User: The target is an LprI-like N-terminal domain-containing protein from Enterobacterales, of the lysozyme inhibitor family, and the binder is a nanobody.

Target sequence: MDMNRLLSLSIYIITLQASFSAYAINDCSKETSDPAVFTCAENNKDVAEKNLNHEYLAAKKRIEDLFSHEADVKKEYLTNFIESQRGWLKYRDGQCKLYAHVADKNSNPYIVFTNHCIAQLDEDRSKQLKEIPYD

Starting nanobody: QVQLVESGGGLVQPGGSLRLSCAASGFTFSSYLMSWVRQAPGEGFEWVSSILRSGDIFDGDSAKGRFTTSRDDAKNTLYLQMSNLQPEDTGVYYCATSESDVLPDDYDSWGQGTQVTVSS

Folding the sequences together gives this model.
């Protein structure tokens, strides 16, 4: 792939960041150095967490609209929704500690594994959030 | 030791404005998500707003259109500019912080709060 095709692909990706954010993860296994892998995994986590927050608020908005005429039902659904997300966050952080355990806790590989795990779980949760509320 | 100290609360008439501040110390302020949370008398906590490490702002229903959250990393200070205040905005306003940029989250530290009273 020549340099001009890479530049065109990069421009396309930049102009569609909102759409590309729905994918969240670049393949870091193609990086050829430890610093590049570290940066790739960090960027994947940052993109995935930004998209996760967007999908959380979008789901909250859909809940509010769906139950706009049923104040008590809306309050109960929103309470459960918020508690579900808080519980999921605790699960994510614990799970990613297990995933990263294969590396020394104070090492760069530990951080890379943690960020990879977070990005993956954030992507999965974002997909779930897109389907909320259930009616 | 993490410290969060809110100030700027007080008594205000309906339609009035207040600017709350939260002075932070004991941690690298610019690395943390900061939030405003309030508690009306006899009620539970209500999330008001959050500002991420990136500077992105997320507002709760109570803040939408009336409150503006900002941060000054050079002064280690979080701000809440409140306008068009109504009696239902009465309560204790807390700042809180977390190591995570995920909403909603578990806050690691809370301030002691500042009282806002909106009354004729």

Where do they meet?

Reply: On a helical surface spanning target residues Glu42 to Lys61 and Ile82 to Arg92, which faces the nanobody's CDR2 and CDR3 loops. Numbering is sequential along each chain, not an antibody scheme. Every structure and binding outcome here is computed, not measured.

User: Each round mutates the best design so far. What does Leu33Arg do?

Reply: The binder's Leu33, in CDR1, has no steady target contact. With arginine, predicted affinity falls, and no reliable pose emerges. No lost contact explains this, though a long, charged side chain may disturb the neighboring loops.

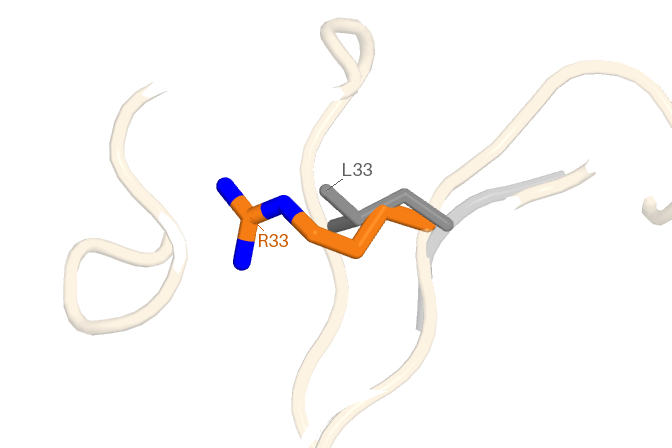
Leu33Arg, with no target residue near enough to draw; close-ups show old side chains gray, new ones orange and target residues blue. In every panel, a dashed line is a polar contact in that particular model; some don't hold up in repeat predictions, and the text doesn't count them.

User: And Asp56Ile?

Reply: Asp56, in CDR2, rests against target Lys50 and forms a salt bridge with it. The mutation is expected to hurt binding, and the pose becomes uncertain. Isoleucine cannot pair with lysine's charge, which is the likely cost.

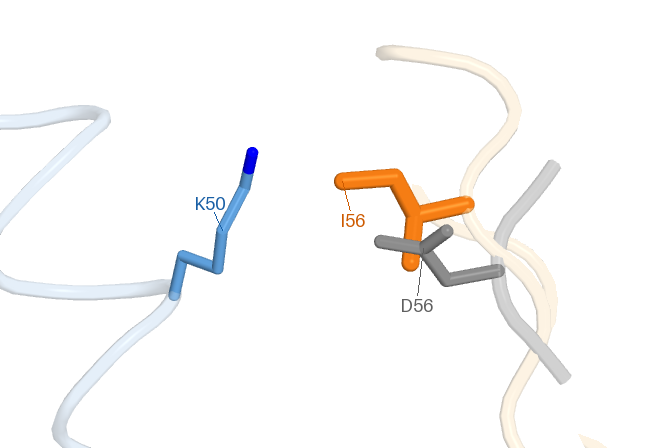
Asp56Ile beside target Lys50.

User: What about Ser54Arg?

Reply: Ser54, also in CDR2, makes no consistent contact. Predicted affinity rises, and Arg54 is carried forward. It lies against target Asp46 in a salt bridge, while the backbone of binder Asp105 gains a hydrogen bond to target Arg86. Arginine probably supplies the reach and charge this acidic spot needs.

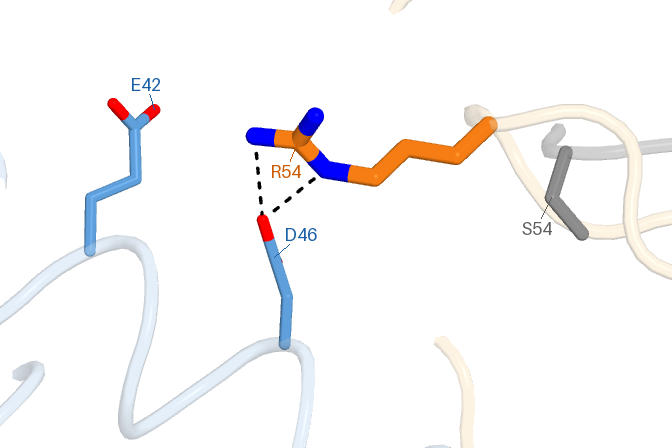
Ser54Arg with target Glu42 and Asp46.

User: Next door, Arg53Met?

Reply: Arg53 now forms a salt bridge with target Asp46 but sits near the like-charged Lys45. Methionine is predicted to impair binding severely, leaving no dependable pose. The attraction to Asp46 seems to outweigh any repulsion from Lys45.

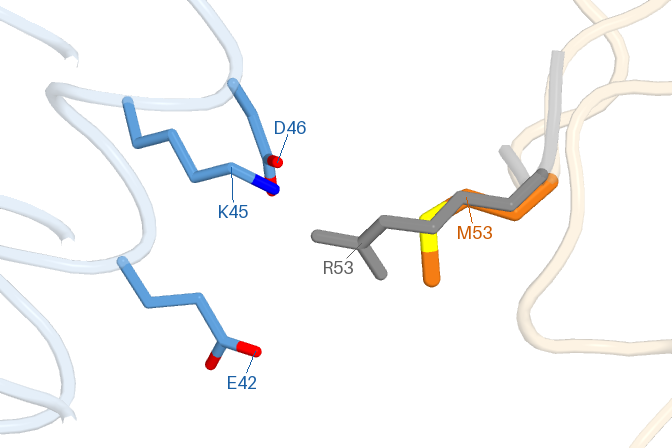
Arg53Met laid onto the earlier pose, with target Glu42, Lys45 and Asp46.

User: How does Phe58Asn + Asp101Ser + Leu103Gly fare?

Reply: Phe58, in CDR2, lies against target Asn53, His54 and Leu57. In CDR3, the backbones of Asp101 and Leu103 hydrogen-bond to Asn53, and Leu103 also contacts Asn53, Tyr56 and Leu57. Predicted affinity falls sharply, and the nanobody cannot be placed with confidence. Removing two large hydrophobic side chains plausibly hollows out the interface, but no single mutation can be blamed.

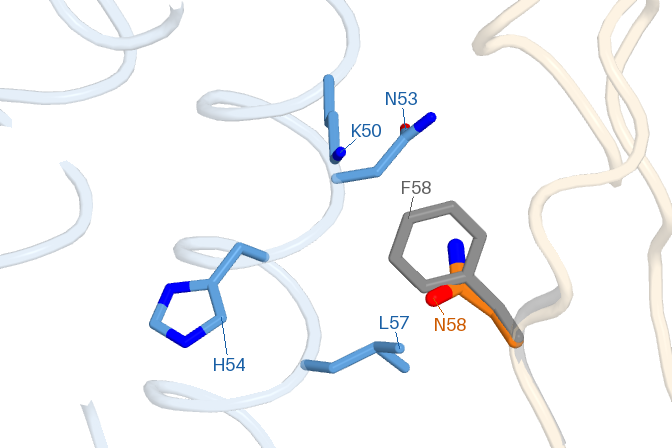
Phe58Asn laid onto the earlier pose, with target Lys50, Asn53, His54 and Leu57.

User: What happens with Leu52Gln?

Reply: The binder's Leu52, in CDR2, only grazes target Asn53. Glutamine is expected to help binding and is kept. It settles against target Lys50, while binder Arg53 gains a salt bridge to Glu42 and Arg54 a hydrogen bond to Asn43. Binder Asp61 escapes the like charge of target Glu64, though Asp101 nears target Asp46 and the bond to Arg86 goes. A polar residue may seat CDR2 better on this charged surface.

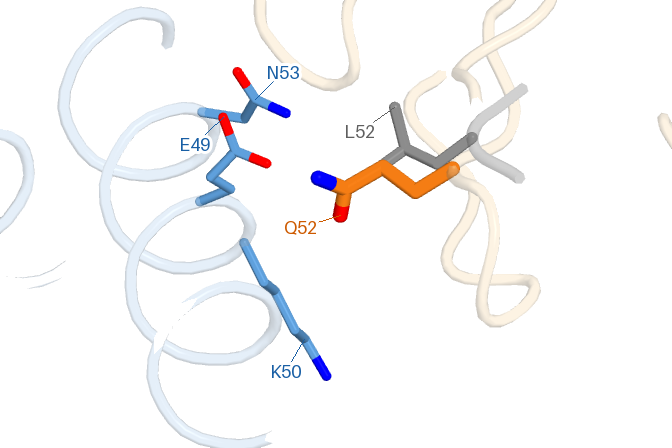
Leu52Gln with target Glu49, Lys50 and Asn53.

User: And Phe58Trp?

Reply: Phe58 still covers target Asn53, His54 and Leu57. The larger ring is predicted to impair binding. It keeps those contacts and adds Lys50, and binder Arg54 pairs with Glu42, but Asp101 loses its backbone hydrogen bond to Asn53. The extra bulk may nudge CDR3 out of position.

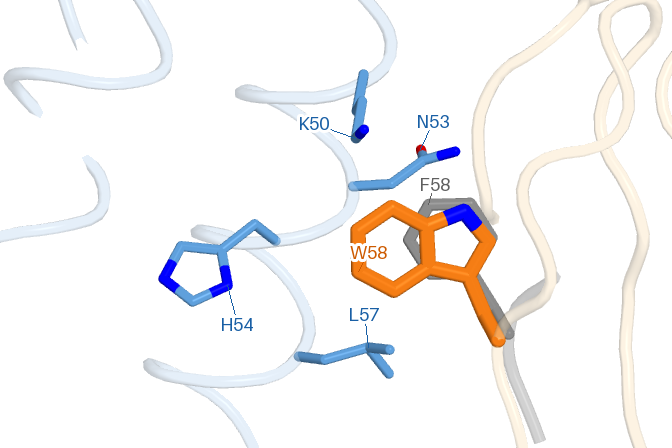
Phe58Trp with target Lys50, Asn53, His54 and Leu57.

User: What about Leu103Pro?

Reply: Leu103 touches target Asn53, Tyr56 and Leu57, with a backbone hydrogen bond to Asn53. Predicted affinity falls steeply, and no convincing pose remains. Proline has no backbone NH and restricts the loop's shape, so it probably disrupts both the bond and the packing.

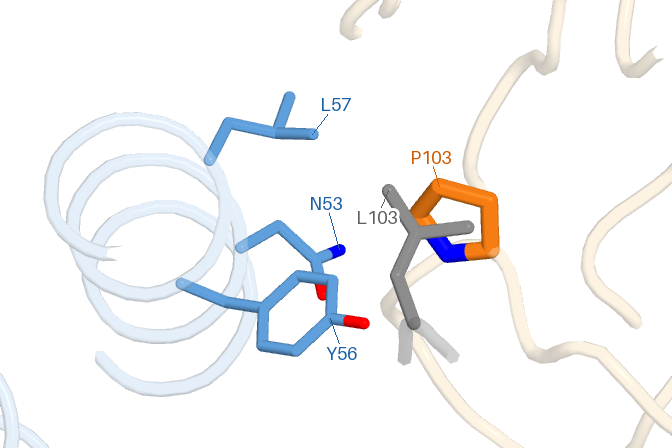
Leu103Pro laid onto the earlier pose, with target Asn53, Tyr56 and Leu57.

User: And Arg53Ser?

Reply: Arg53 bridges to both Glu42 and Asp46 on the target. Serine is expected to hurt binding. It holds no steady contact, although the Asp105 backbone regains its bond to target Arg86. As with methionine, the missing positive charge is the likely cause.

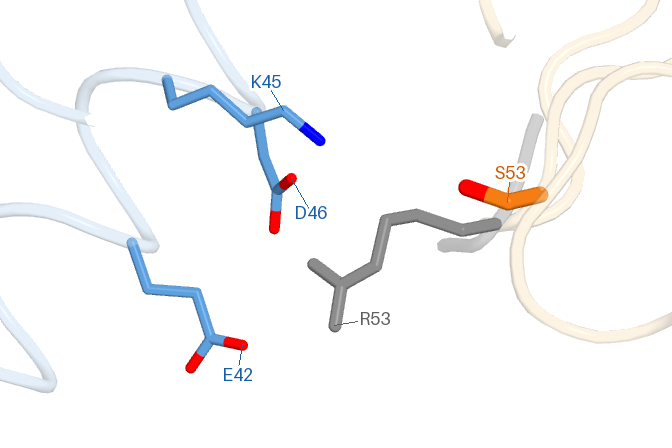
Arg53Ser with target Glu42, Lys45 and Asp46.

User: What comes of Arg53Tyr + Asp56Pro + Phe58Tyr?

Reply: Arg53 pairs with target Glu42 and Asp46, Asp56 pairs with Lys50, and Phe58 covers Asn53, His54 and Leu57. The combination is predicted to impair binding greatly and yields no trustworthy pose. Losing those salt bridges could account for it, so Tyr58 cannot be judged separately.

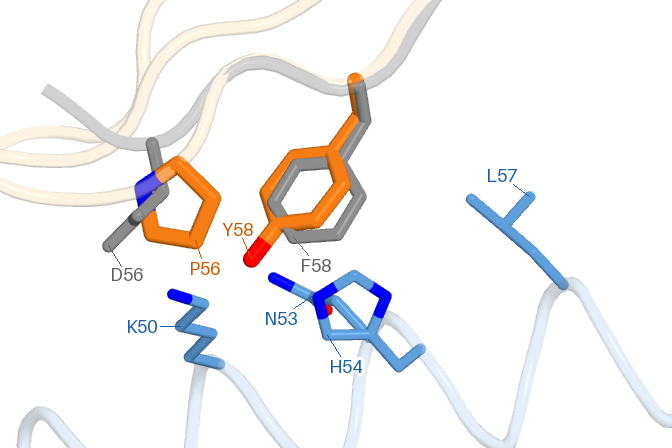
Phe58Tyr and Asp56Pro laid onto the earlier pose, with target Lys50, Asn53, His54 and Leu57.

User: How about Pro104Thr?

Reply: Pro104, in CDR3, leans on target Tyr56 and Gln85. Predicted affinity rises markedly, and Thr104 joins the best design so far. It merely brushes target Leu89, while binder Asp105 gains a salt bridge to Lys60. Threonine's own contacts hardly explain the gain; a small residue without proline's rigidity may let the loop settle better.

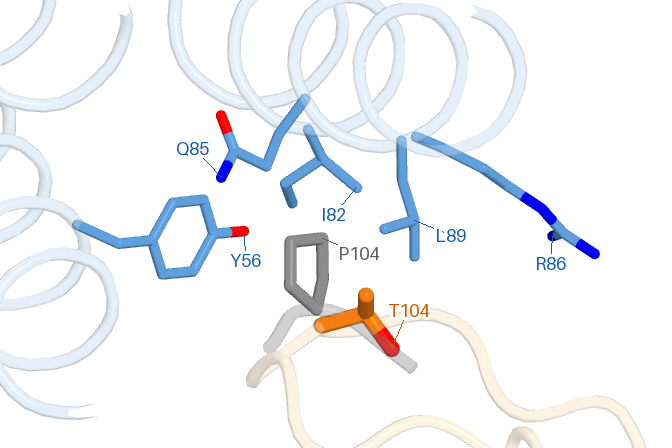
Pro104Thr with target Tyr56, Ile82, Gln85, Arg86 and Leu89.

User: And Asp105Met?

Reply: Asp105 contacts target Tyr56, Lys60 and Ile82, with a hydrogen bond to the tyrosine and a salt bridge to the lysine. Predicted affinity barely moves, so aspartate stays. Methionine lies against Tyr56 and Ile82, the Thr104 backbone bonds to Tyr56, and binder Arg54 pairs with Glu42. These may offset the lost polar contacts.

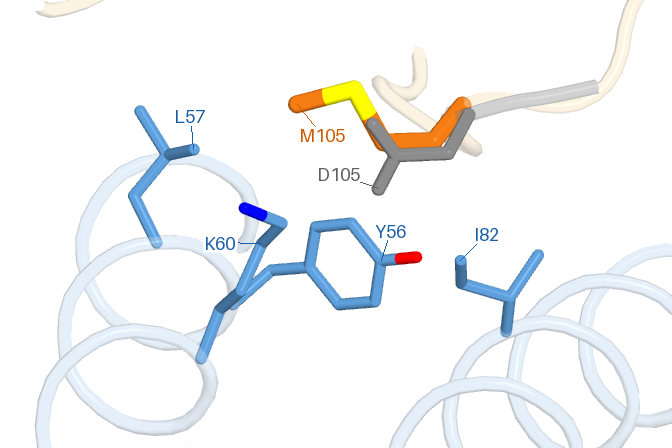
Asp105Met with target Tyr56, Leu57, Lys60 and Ile82.

User: What about Leu103Ile + Asp105Met + Asp106Thr?

Reply: Leu103 touches target Asn53 and Leu57 and bonds to Asn53 through its backbone, Asp105 has the contacts just described, and Asp106 forms a salt bridge with Arg86. The trio is predicted to improve binding, and all three are retained. Ile103 keeps leucine's contacts and adds Tyr56, Met105 lies along Tyr56, Lys60 and Ile82, and Thr106 rests on Arg86. The Thr104 backbone also bonds to Tyr56. Better packing may be responsible; Met105 alone was neutral, but the credit cannot be assigned further.

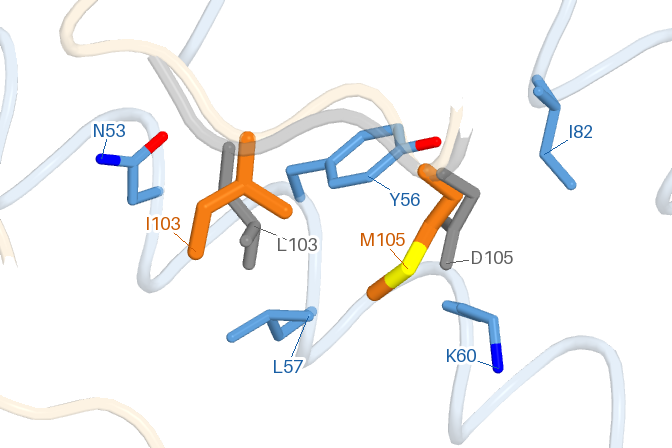
Leu103Ile and Asp105Met with target Asn53, Tyr56, Leu57, Lys60 and Ile82.

User: And Thr104Trp?

Reply: Thr104 hydrogen-bonds to target Tyr56 through its backbone. Tryptophan is expected to hurt binding badly. It reaches target Leu52, Tyr56, Gln85 and Trp88, but the bond disappears and binder Val102 loses its hold on target Glu49, Leu52 and Leu89. Binder Asp101 now touches Glu49, and Asp61 nears Glu64 again. The big ring appears to displace its own loop.

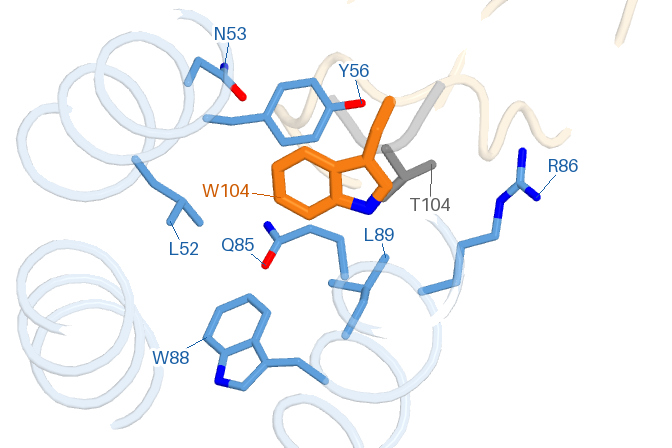
Thr104Trp with target Leu52, Tyr56, Gln85, Trp88 and Leu89.

User: What does Thr106Ile do?

Reply: Thr106 rests on target Arg86. Predicted affinity is essentially unchanged, so threonine remains. Isoleucine touches Ile82 as well as Arg86, suggesting that extra hydrophobic contact here is worth little.

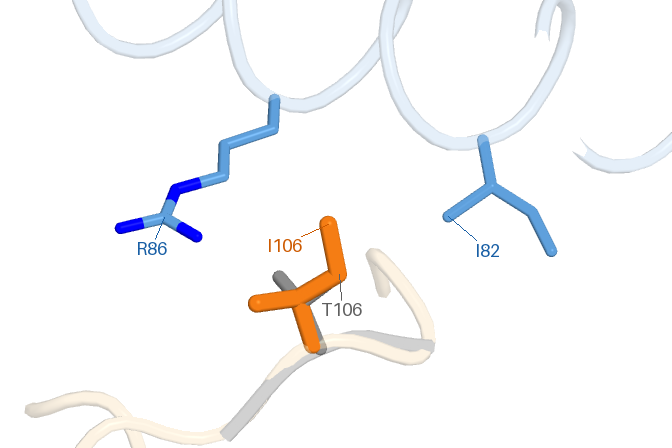
Thr106Ile with target Ile82 and Arg86.

User: And the reversion Met105Asp?

Reply: Met105 lies along target Tyr56, Lys60 and Ile82. The swap is expected neither to help nor to hurt, and methionine stays. Aspartate restores the Tyr56 hydrogen bond and Lys60 salt bridge, while binder Thr106 bonds to Arg86. Polar and hydrophobic contacts again seem interchangeable here.

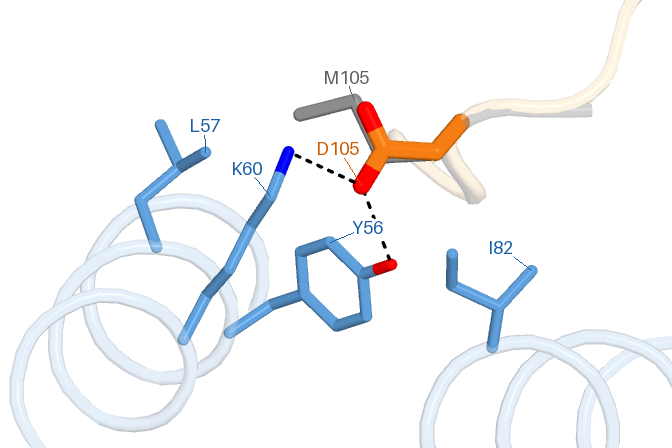
Met105Asp with target Tyr56, Leu57, Lys60 and Ile82.

User: How about Met105Asn?

Reply: Starting from those same methionine contacts, predicted affinity holds about level, and the mutation is not adopted. Asparagine touches and hydrogen-bonds to target Tyr56 alone. Binder Thr104 picks up Gln85, while Phe58 loses a contact with Lys50. Tyr56, the partner shared by all three residues at 105, may be the one that matters.

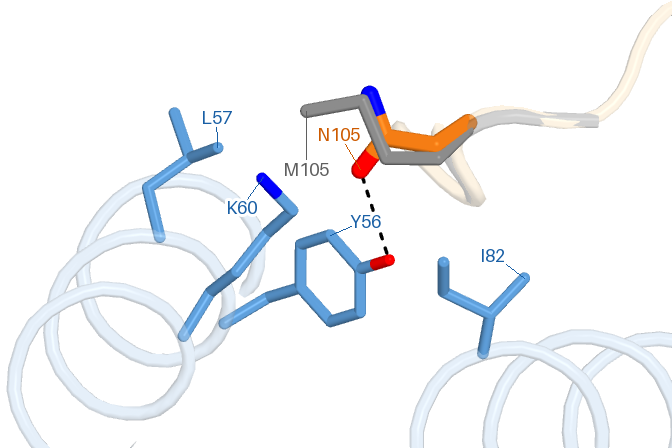
Met105Asn with target Tyr56, Leu57, Lys60 and Ile82.

User: And Ser100Asp?

Reply: Ser100, in CDR3, makes only glancing contact with target Leu89. Predicted affinity falls heavily, and the pose is no longer credible. Repulsion is a possible cause, since the neighboring binder Asp101 already sits near target Asp46 and Glu49.

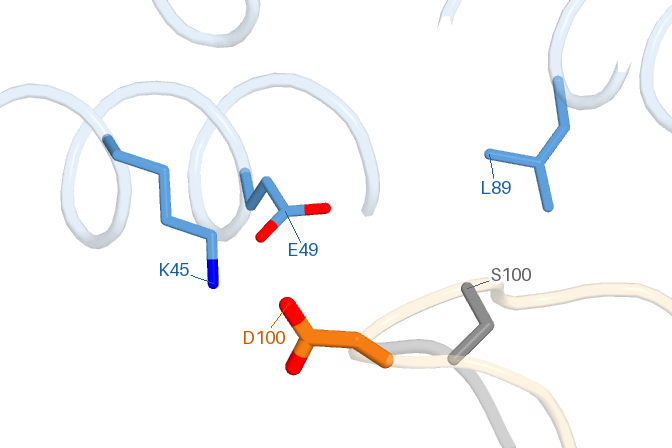
Ser100Asp laid onto the earlier pose, with target Lys45, Glu49 and Leu89.

User: Which design comes out best overall?

Reply: The one carrying Leu52Gln + Ser54Arg + Leu103Ile + Pro104Thr + Asp105Met + Asp106Thr. Its predicted affinity is far above the starting nanobody's, and its modelled interface is confident.

Final sequence: QVQLVESGGGLVQPGGSLRLSCAASGFTFSSYLMSWVRQAPGEGFEWVSSIQRRGDIFDGDSAKGRFTTSRDDAKNTLYLQMSNLQPEDTGVYYCATSESDVITMTYDSWGQGTQVTVSS

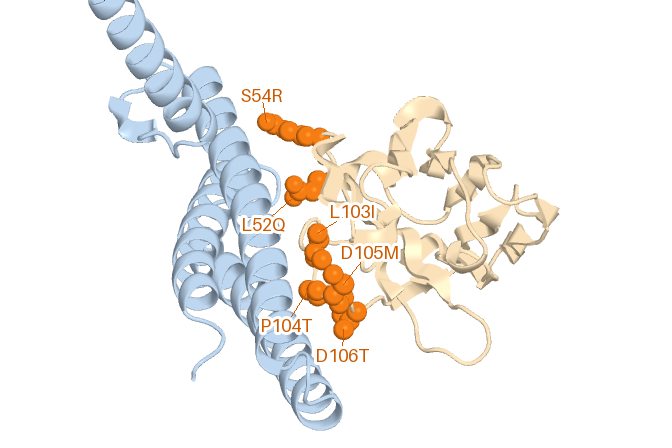
The final complex, with the target pale blue, the binder pale orange and the side chains that differ from the start as orange spheres.

User: So what does this target want from a binder?

Reply: In CDR2, the predictions favor complementary charges: arginines at 53 and 54 facing target Glu42 and Asp46, and aspartate at 56 facing Lys50, with polar glutamine at 52 alongside. They favor phenylalanine at 58 over Asn53, His54 and Leu57. The framework adds Trp47 against Leu57 and Asp61 paired with Lys61.

In CDR3, they favor compact hydrophobic residues, with Val102 against target Leu52 and Leu89 and Ile103 against Tyr56 and Leu57. The backbone should stay free to hydrogen-bond to Asn53 from 101 and 103, and to Tyr56 from a small residue such as threonine at 104. Positions 105 and 106 tolerate both polar and hydrophobic side chains.

The predictions argue against neutralizing 53 or 56, proline at 103 or 104, tryptophan at 58 or 104, arginine at 33 and aspartate at 100. A larger side chain that touches more of the target can still lower predicted affinity when its neighbors lose their contacts.